# Tuning a nanobody against an ABM domain-containing protein

The target was an ABM domain-containing protein: MSGHPARLDVRPPYYLVAFSSSRRPDLDGAAYARTAALMEQLVQRSPGYLGAESAAQGDKGITLSYWRDEASIREWKRNAEHLVAQQLGKEAWYAAYRTRVALVQREYGWEEEAAEAERDRRRE

The starting nanobody, numbered sequentially rather than by an antibody scheme, was: QVQLQESGGGLVQAGGSLRLSCAASGRSISNYAMGWFRQAPGKEREFVATVSSSDGSTVYADFVKGRFTLSRDNAKNMVYLQMNSLKPEDTAVYYCGALKLSLGGGNPGVTLYWGQGTQVTVSS

Predicted complex (target, then binder):
Amino acid sequence: MSGHPARLDVRPPYYLVAFSSSRRPDLDGAAYARTAALMEQLVQRSPGYLGAESAAQGDKGITLSYWRDEASIREWKRNAEHLVAQQLGKEAWYAAYRTRVALVQREYGWEEEAAEAERDRRRE
Amino acid sequence: QVQLQESGGGLVQAGGSLRLSCAASGRSISNYAMGWFRQAPGKEREFVATVSSSDGSTVYADFVKGRFTLSRDNAKNMVYLQMNSLKPEDTAVYYCGALKLSLGGGNPGVTLYWGQGTQVTVSS
Repeated sequence: MSGHPARLDVRPPYYLVAFSSSRRPDLDGAAYARTAALMEQLVQRSPGYLGAESAAQGDKGITLSYWRDEASIREWKRNAEHLVAQQLGKEAWYAAYRTRVALVQREYGWEEEAAEAERDRRRE
Repeated sequence: QVQLQESGGGLVQAGGSLRLSCAASGRSISNYAMGWFRQAPGKEREFVATVSSSDGSTVYADFVKGRFTLSRDNAKNMVYLQMNSLKPEDTAVYYCGALKLSLGGGNPGVTLYWGQGTQVTVSS
């Protein structure tokens, strides 16, 4: 089940970017989905990207992404800026959002299915 | 809030040049990707060029083909578009845009400000 919290290959410290948003009711859902897919492809190839997890309900969304260092975040931001600019016609998708960048100093976790989570961590 | 004011538009013969300027106020543009967009009558606004918030890297739309050069001066809070070898097809209202991108996995957070636009008319 893909509902489990993310497990990273790297121990703290690392960086967390927390993005919370409220989407506009009149957003172009197809354009939003297309841009999100391109962004996901871009981020998967970004040096220093450690993973992400997200949850959404209605027009609200939260995405947590994990990064080795701040330089990795800046490099991805630069590339994403160009991609997003090319995708924007004339509208924004959010009524509001807030981004927080934090240094993660400690983490703790537990899973019922630790054997499957460890198999997933060793894949590739 | 960022406020943007374009200038430098006008009437020019095909093959001529114009330099567009975008003066920003309210906030420093140093944390924004800056771009130029255009809209011809009866058409949707389309991407022309962007410059990154961090390192000055630029991306141009394919139709530019080396004819336009985008630059930014963070100390003066200015963005410029040097337009050379102008064609009648370049006739449009040109808009300066300021883009602040917040990080997210596959969900881009975007704050976007537009200027009022400046008319560029290229006669044959």

All structures and binding outcomes here were predicted by computation, and none was measured.

## CDR2 and the CDR3 loop

Trial 1 changed the binder's serine 53 to lysine, glycine 104 to serine and glycine 109 to leucine. Ser53, in CDR2, had hydrogen-bonded to target Glu81, while both CDR3 glycines grazed target Phe19. With these changes, predicted binding was far worse than at the start. No reliable pose emerged, so no single change could be blamed.

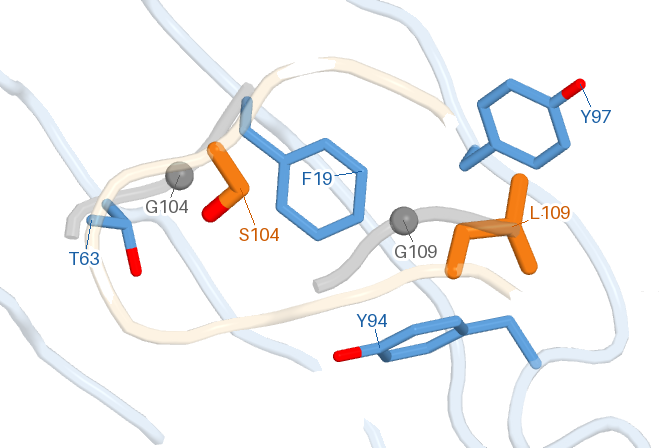
Glycine 104 to serine and glycine 109 to leucine near target Phe19, Thr63, Tyr94 and Tyr97, with old side chains gray, new ones orange and target residues blue. Throughout, dashed lines are the polar contacts of just the one model drawn; a bond that most other predictions lack is treated as absent in the text.

Trial 2 changed serine 54 to valine, serine 102 to glycine and proline 108 to isoleucine. Ser54 had only brushed target Arg78. Ser102 had rested on target Phe19 and Tyr97 and hydrogen-bonded to Thr99, while Pro108 met target Met39, Trp93 and Tyr94. In silico, affinity improved, and all three changes were carried forward. Val54 lay against target Arg74, Lys77 and Arg78, whose long aliphatic stems can suit a nonpolar partner. Gly102 gave up most of its contact, and Ile108 kept Met39. The valine may have helped, but the credit could not be separated.

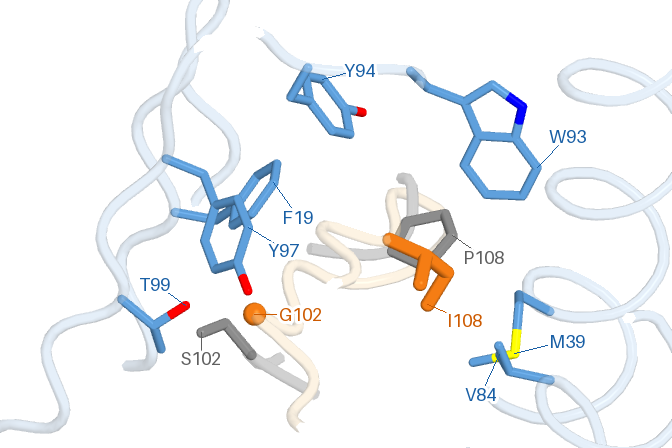
Proline 108 to isoleucine and serine 102 to glycine, with target Phe19, Met39, Trp93, Tyr94, Tyr97 and Thr99.

Trial 3 changed leucine 103 to isoleucine. The leucine had leaned on the target's helical Trp76 and Lys77, with a backbone hydrogen bond to target Thr99. Predicted binding after the swap was stronger, and it was kept. Ile103 made the same contacts, but binder Gly105 gained backbone hydrogen bonds to target Ser65 and Trp76, while binder Asn107 lost one to target Tyr32. Branching closer to the backbone may have seated the loop better.

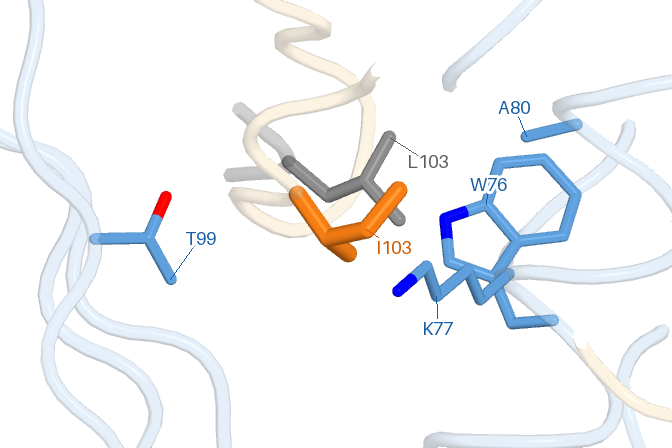
Leucine 103 to isoleucine, with target Trp76, Lys77, Ala80 and Thr99.

Trial 4 changed isoleucine 103 to aspartate, glycine 106 to tyrosine and asparagine 107 to isoleucine. Ile103 had the contacts just described, Gly106 skimmed the target helix from Ala36 to Val43, and Asn107 touched target Phe19 and hydrogen-bonded to Thr63. The model indicated that this combination would probably compromise binding, so it was dropped. Asp103 formed a salt bridge with target Lys77, and Tyr106 reached target Glu40, Val43 and Ser54. However, position 103 lost its Trp76 packing and backbone bond, and Ile107 could not keep the bond to Thr63. Those losses may have outweighed the gains.

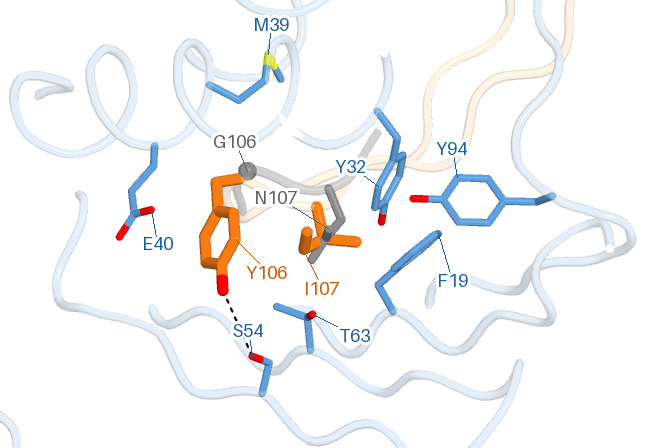
Glycine 106 to tyrosine and asparagine 107 to isoleucine, with target Phe19, Met39, Glu40, Ser54 and Thr63.

## The helices around target Arg78 and Met39

Trial 5 changed valine 54, which lay on target Arg74, Lys77 and Arg78, to tyrosine. With tyrosine in place, the binder was predicted to bind worse than the best design so far, and valine stayed. The ring touched both arginines but lost Lys77, suggesting that a compact side chain fitted this helix surface better.

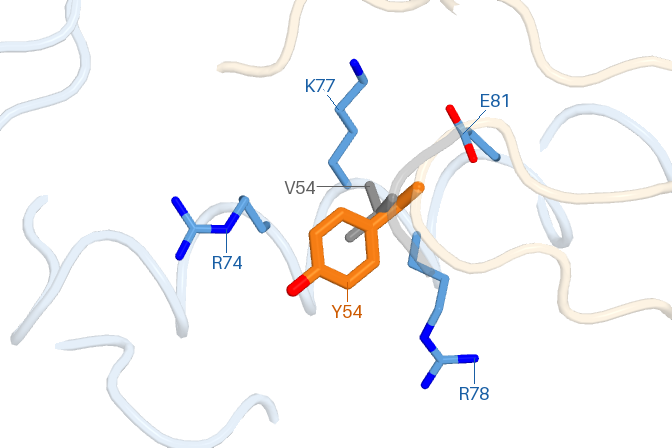
Valine 54 to tyrosine, with target Arg74, Lys77, Arg78 and Glu81.

Trial 6 changed glycine 106, which made only glancing contact with target Ala36, Met39, Glu40 and Val43, to alanine. Computed affinity rose above that of the best design so far, and the alanine was carried forward. Its methyl group settled against Met39 and Glu40, probably filling a small gap. Elsewhere, the binder's Arg45 took over contact with target Leu88 from its Leu112 and Trp114.

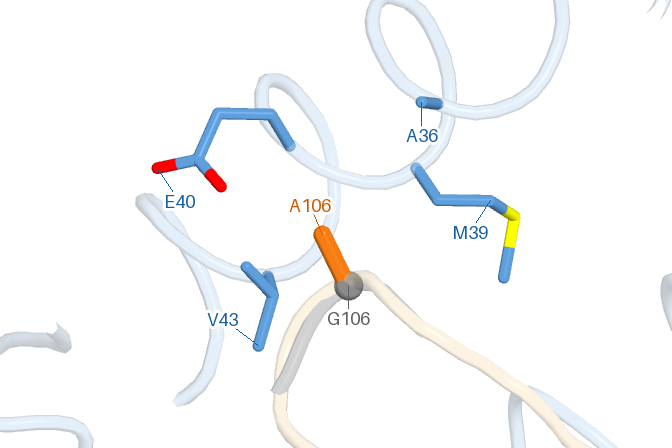
Glycine 106 to alanine, with target Ala36, Met39, Glu40 and Val43.

## Target Glu81, Arg78 and the strands around Phe19

Trial 7 changed serine 53 to lysine, glycine 104 to leucine and asparagine 107 to leucine. Ser53 had hydrogen-bonded to target Glu81, Gly104 sat lightly against target Phe19, Thr63 and Ser65, and Asn107 touched Phe19 and hydrogen-bonded to target Thr63 and Tyr94. Modelled binding afterwards was far weaker, and the changes were discarded. Again there was no dependable pose. Lysine 53 featured in both such cases, but so did a larger residue at 104, leaving the cause open.

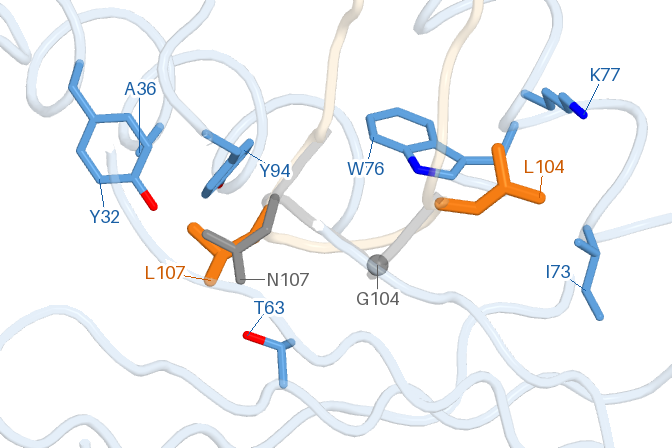
Asparagine 107 to leucine and glycine 104 to leucine, with target Tyr32, Thr63, Trp76, Lys77 and Tyr94.

Trial 8 changed aspartate 55 to glutamate. The aspartate had lain against target Arg78 and formed a salt bridge with it. The prediction was that binding would be essentially unaffected, so aspartate stayed. Glu55 kept the salt bridge, and its extra length apparently added nothing.

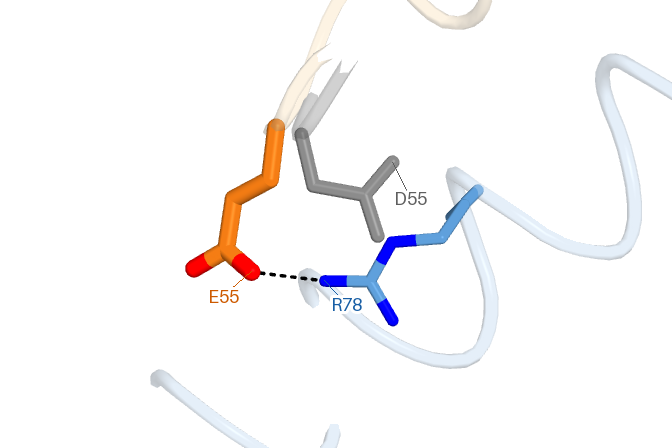
Aspartate 55 to glutamate, with target Arg78.

Trial 9 changed glycine 104 alone to isoleucine, at the spot lightly touching target Phe19, Thr63 and Ser65. This binder was expected to bind far worse than the best design so far and was set aside. Ile104 pressed on Phe19 and some contacts appeared elsewhere, but the backbone bonds from binder Ile103 to target Thr99 and from binder Gly105 to target Trp76 disappeared. The added bulk probably displaced the loop.

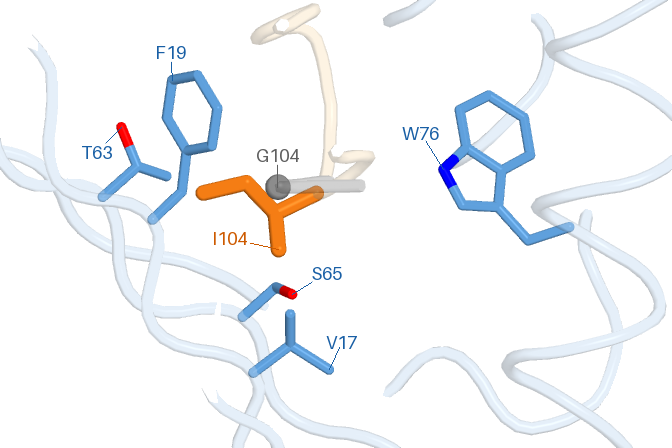
Glycine 104 to isoleucine, with target Val17, Phe19, Thr63, Ser65 and Trp76.

Trial 10 changed glycine 109, which grazed target Phe19, Tyr94 and Tyr97, to proline. In silico, affinity fell far below the best design so far, and glycine was retained. Pro109 packed against all three rings, yet binder Ile103 shifted from target Trp76 toward Val17 and Ile73, and binder Asn107 lost its bond to Tyr94. Proline's constrained backbone may have been unable to follow the turn that glycine allowed.

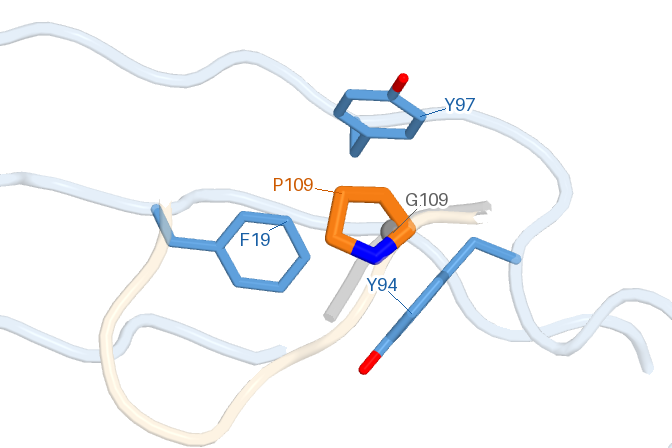
Glycine 109 to proline, with target Phe19, Tyr94 and Tyr97.

Trial 11 changed glycine 104, still just brushing target Phe19, Thr63 and Ser65, to phenylalanine. Predicted binding was far weaker, so this was not kept. Phe104 met Phe19 and made a backbone bond to target Trp76, but binder Ile103 lost both its Trp76 packing and its bond to target Thr99. Every replacement tried at 104 belonged to a design that fared far worse, which suggested little room for any side chain.

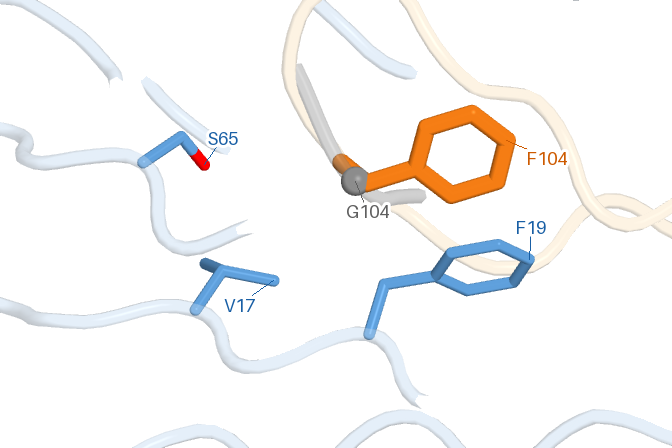
Glycine 104 to phenylalanine, with target Val17, Phe19 and Ser65.

## The helix from target Trp76 to His82

Trial 12 changed isoleucine 108, by then nestled against target Met39 and Trp76, to leucine. The model suggested that binding would probably stay about level, and isoleucine remained. Leu108 touched target Ala80 instead, apparently trading one nonpolar contact surface for another.

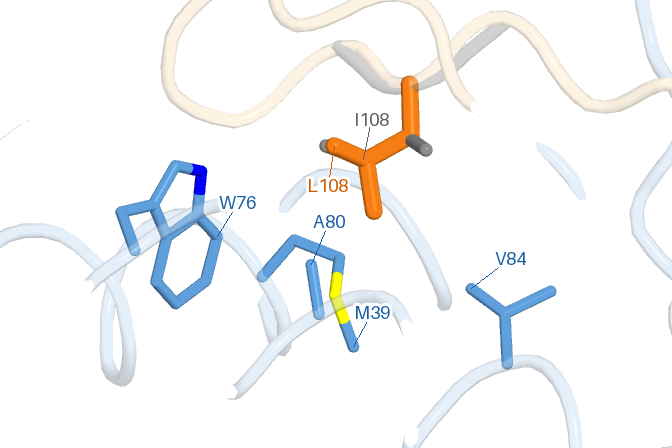
Isoleucine 108 to leucine, with target Met39, Trp76, Ala80 and Val84.

Trial 13 changed aspartate 55, the salt-bridge partner of target Arg78, to serine. With serine, predicted binding was about the same, and the change was not adopted. Ser55 hardly reached Arg78, so the salt bridge seemed to contribute little, perhaps because water competes well for such charges.

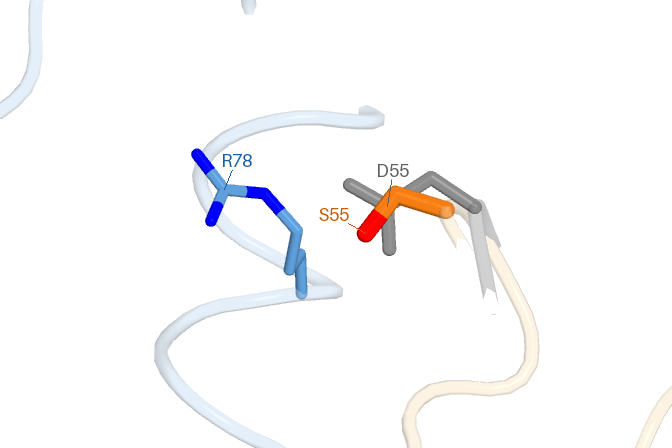
Aspartate 55 to serine, with target Arg78.

Trial 14 changed valine 59, which rested on target His82 from CDR2, to proline. Computed affinity was on par with the best design so far, which kept its valine. Pro59 still lay against His82, although binder Thr50 lost its hydrogen bond to that histidine. That bond appeared dispensable.

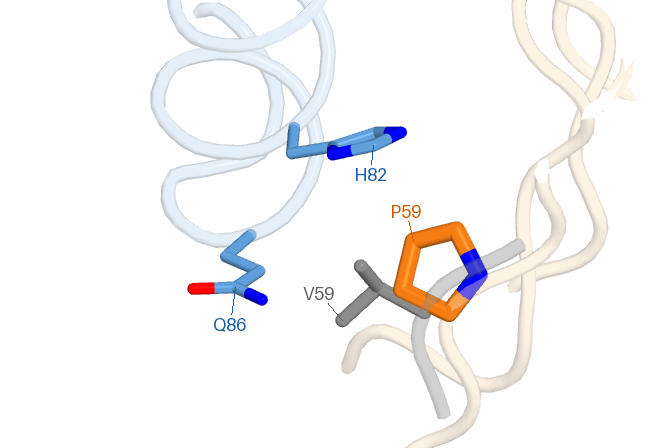
Valine 59 to proline, with target His82 and Gln86.

Trial 15 changed serine 57, which also hydrogen-bonded to target His82, to leucine. Modelled binding afterwards was about the same, so serine stayed. Leu57 gave up the bond and leaned on target Arg78, possibly an even exchange.

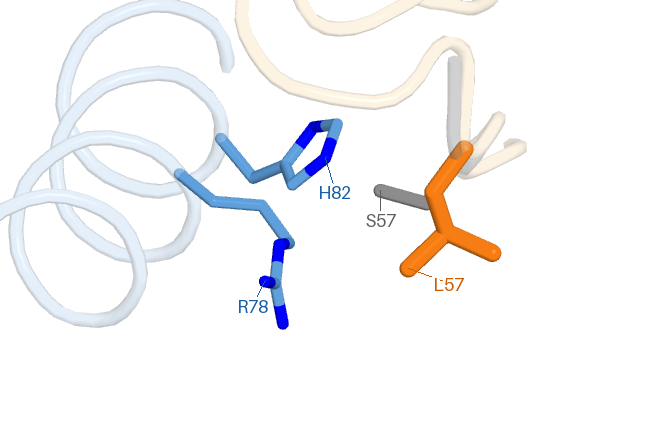
Serine 57 to leucine, with target Arg78 and His82.

## The whole interface

The best design overall came from trial 6 and carried Val54, Gly102, Ile103, Ala106 and Ile108. It was predicted to bind far better than the starting nanobody, with a confidently modelled interface.

Its sequence was: QVQLQESGGGLVQAGGSLRLSCAASGRSISNYAMGWFRQAPGKEREFVATVSSVDGSTVYADFVKGRFTLSRDNAKNMVYLQMNSLKPEDTAVYYCGALKLGIGGANIGVTLYWGQGTQVTVSS

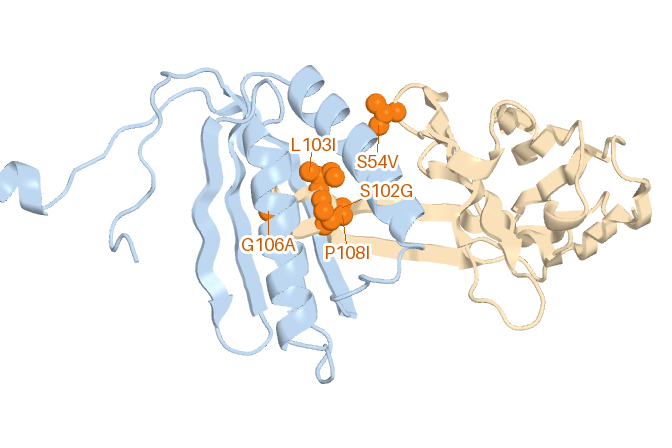
The final complex, with the target pale blue, the binder pale orange and side chains that differ from the start as orange spheres.

The predictions favored a closely fitted CDR3 with modest nonpolar side chains: isoleucine at 103 against target Trp76 and Lys77, alanine at 106 against target Met39 and Glu40, and isoleucine or leucine at 108. The favored design also kept hydrogen bonds from the backbone at 103 and 105 and from Asn107. In CDR2, it paired a compact valine at 54 with the target's Arg74, Lys77 and Arg78, and kept Ser52 and Ser53 bonded to target Glu81, though neither serine was tested alone. Binder positions 55, 57 and 59 tolerated the changes tried.

The predictions argued against tyrosine at 54 and, most strongly, against bulk at 104 or proline at 109. Those two glycines looked like unused space, but filling them cost the loop its neighboring contacts, so the models favored leaving both alone.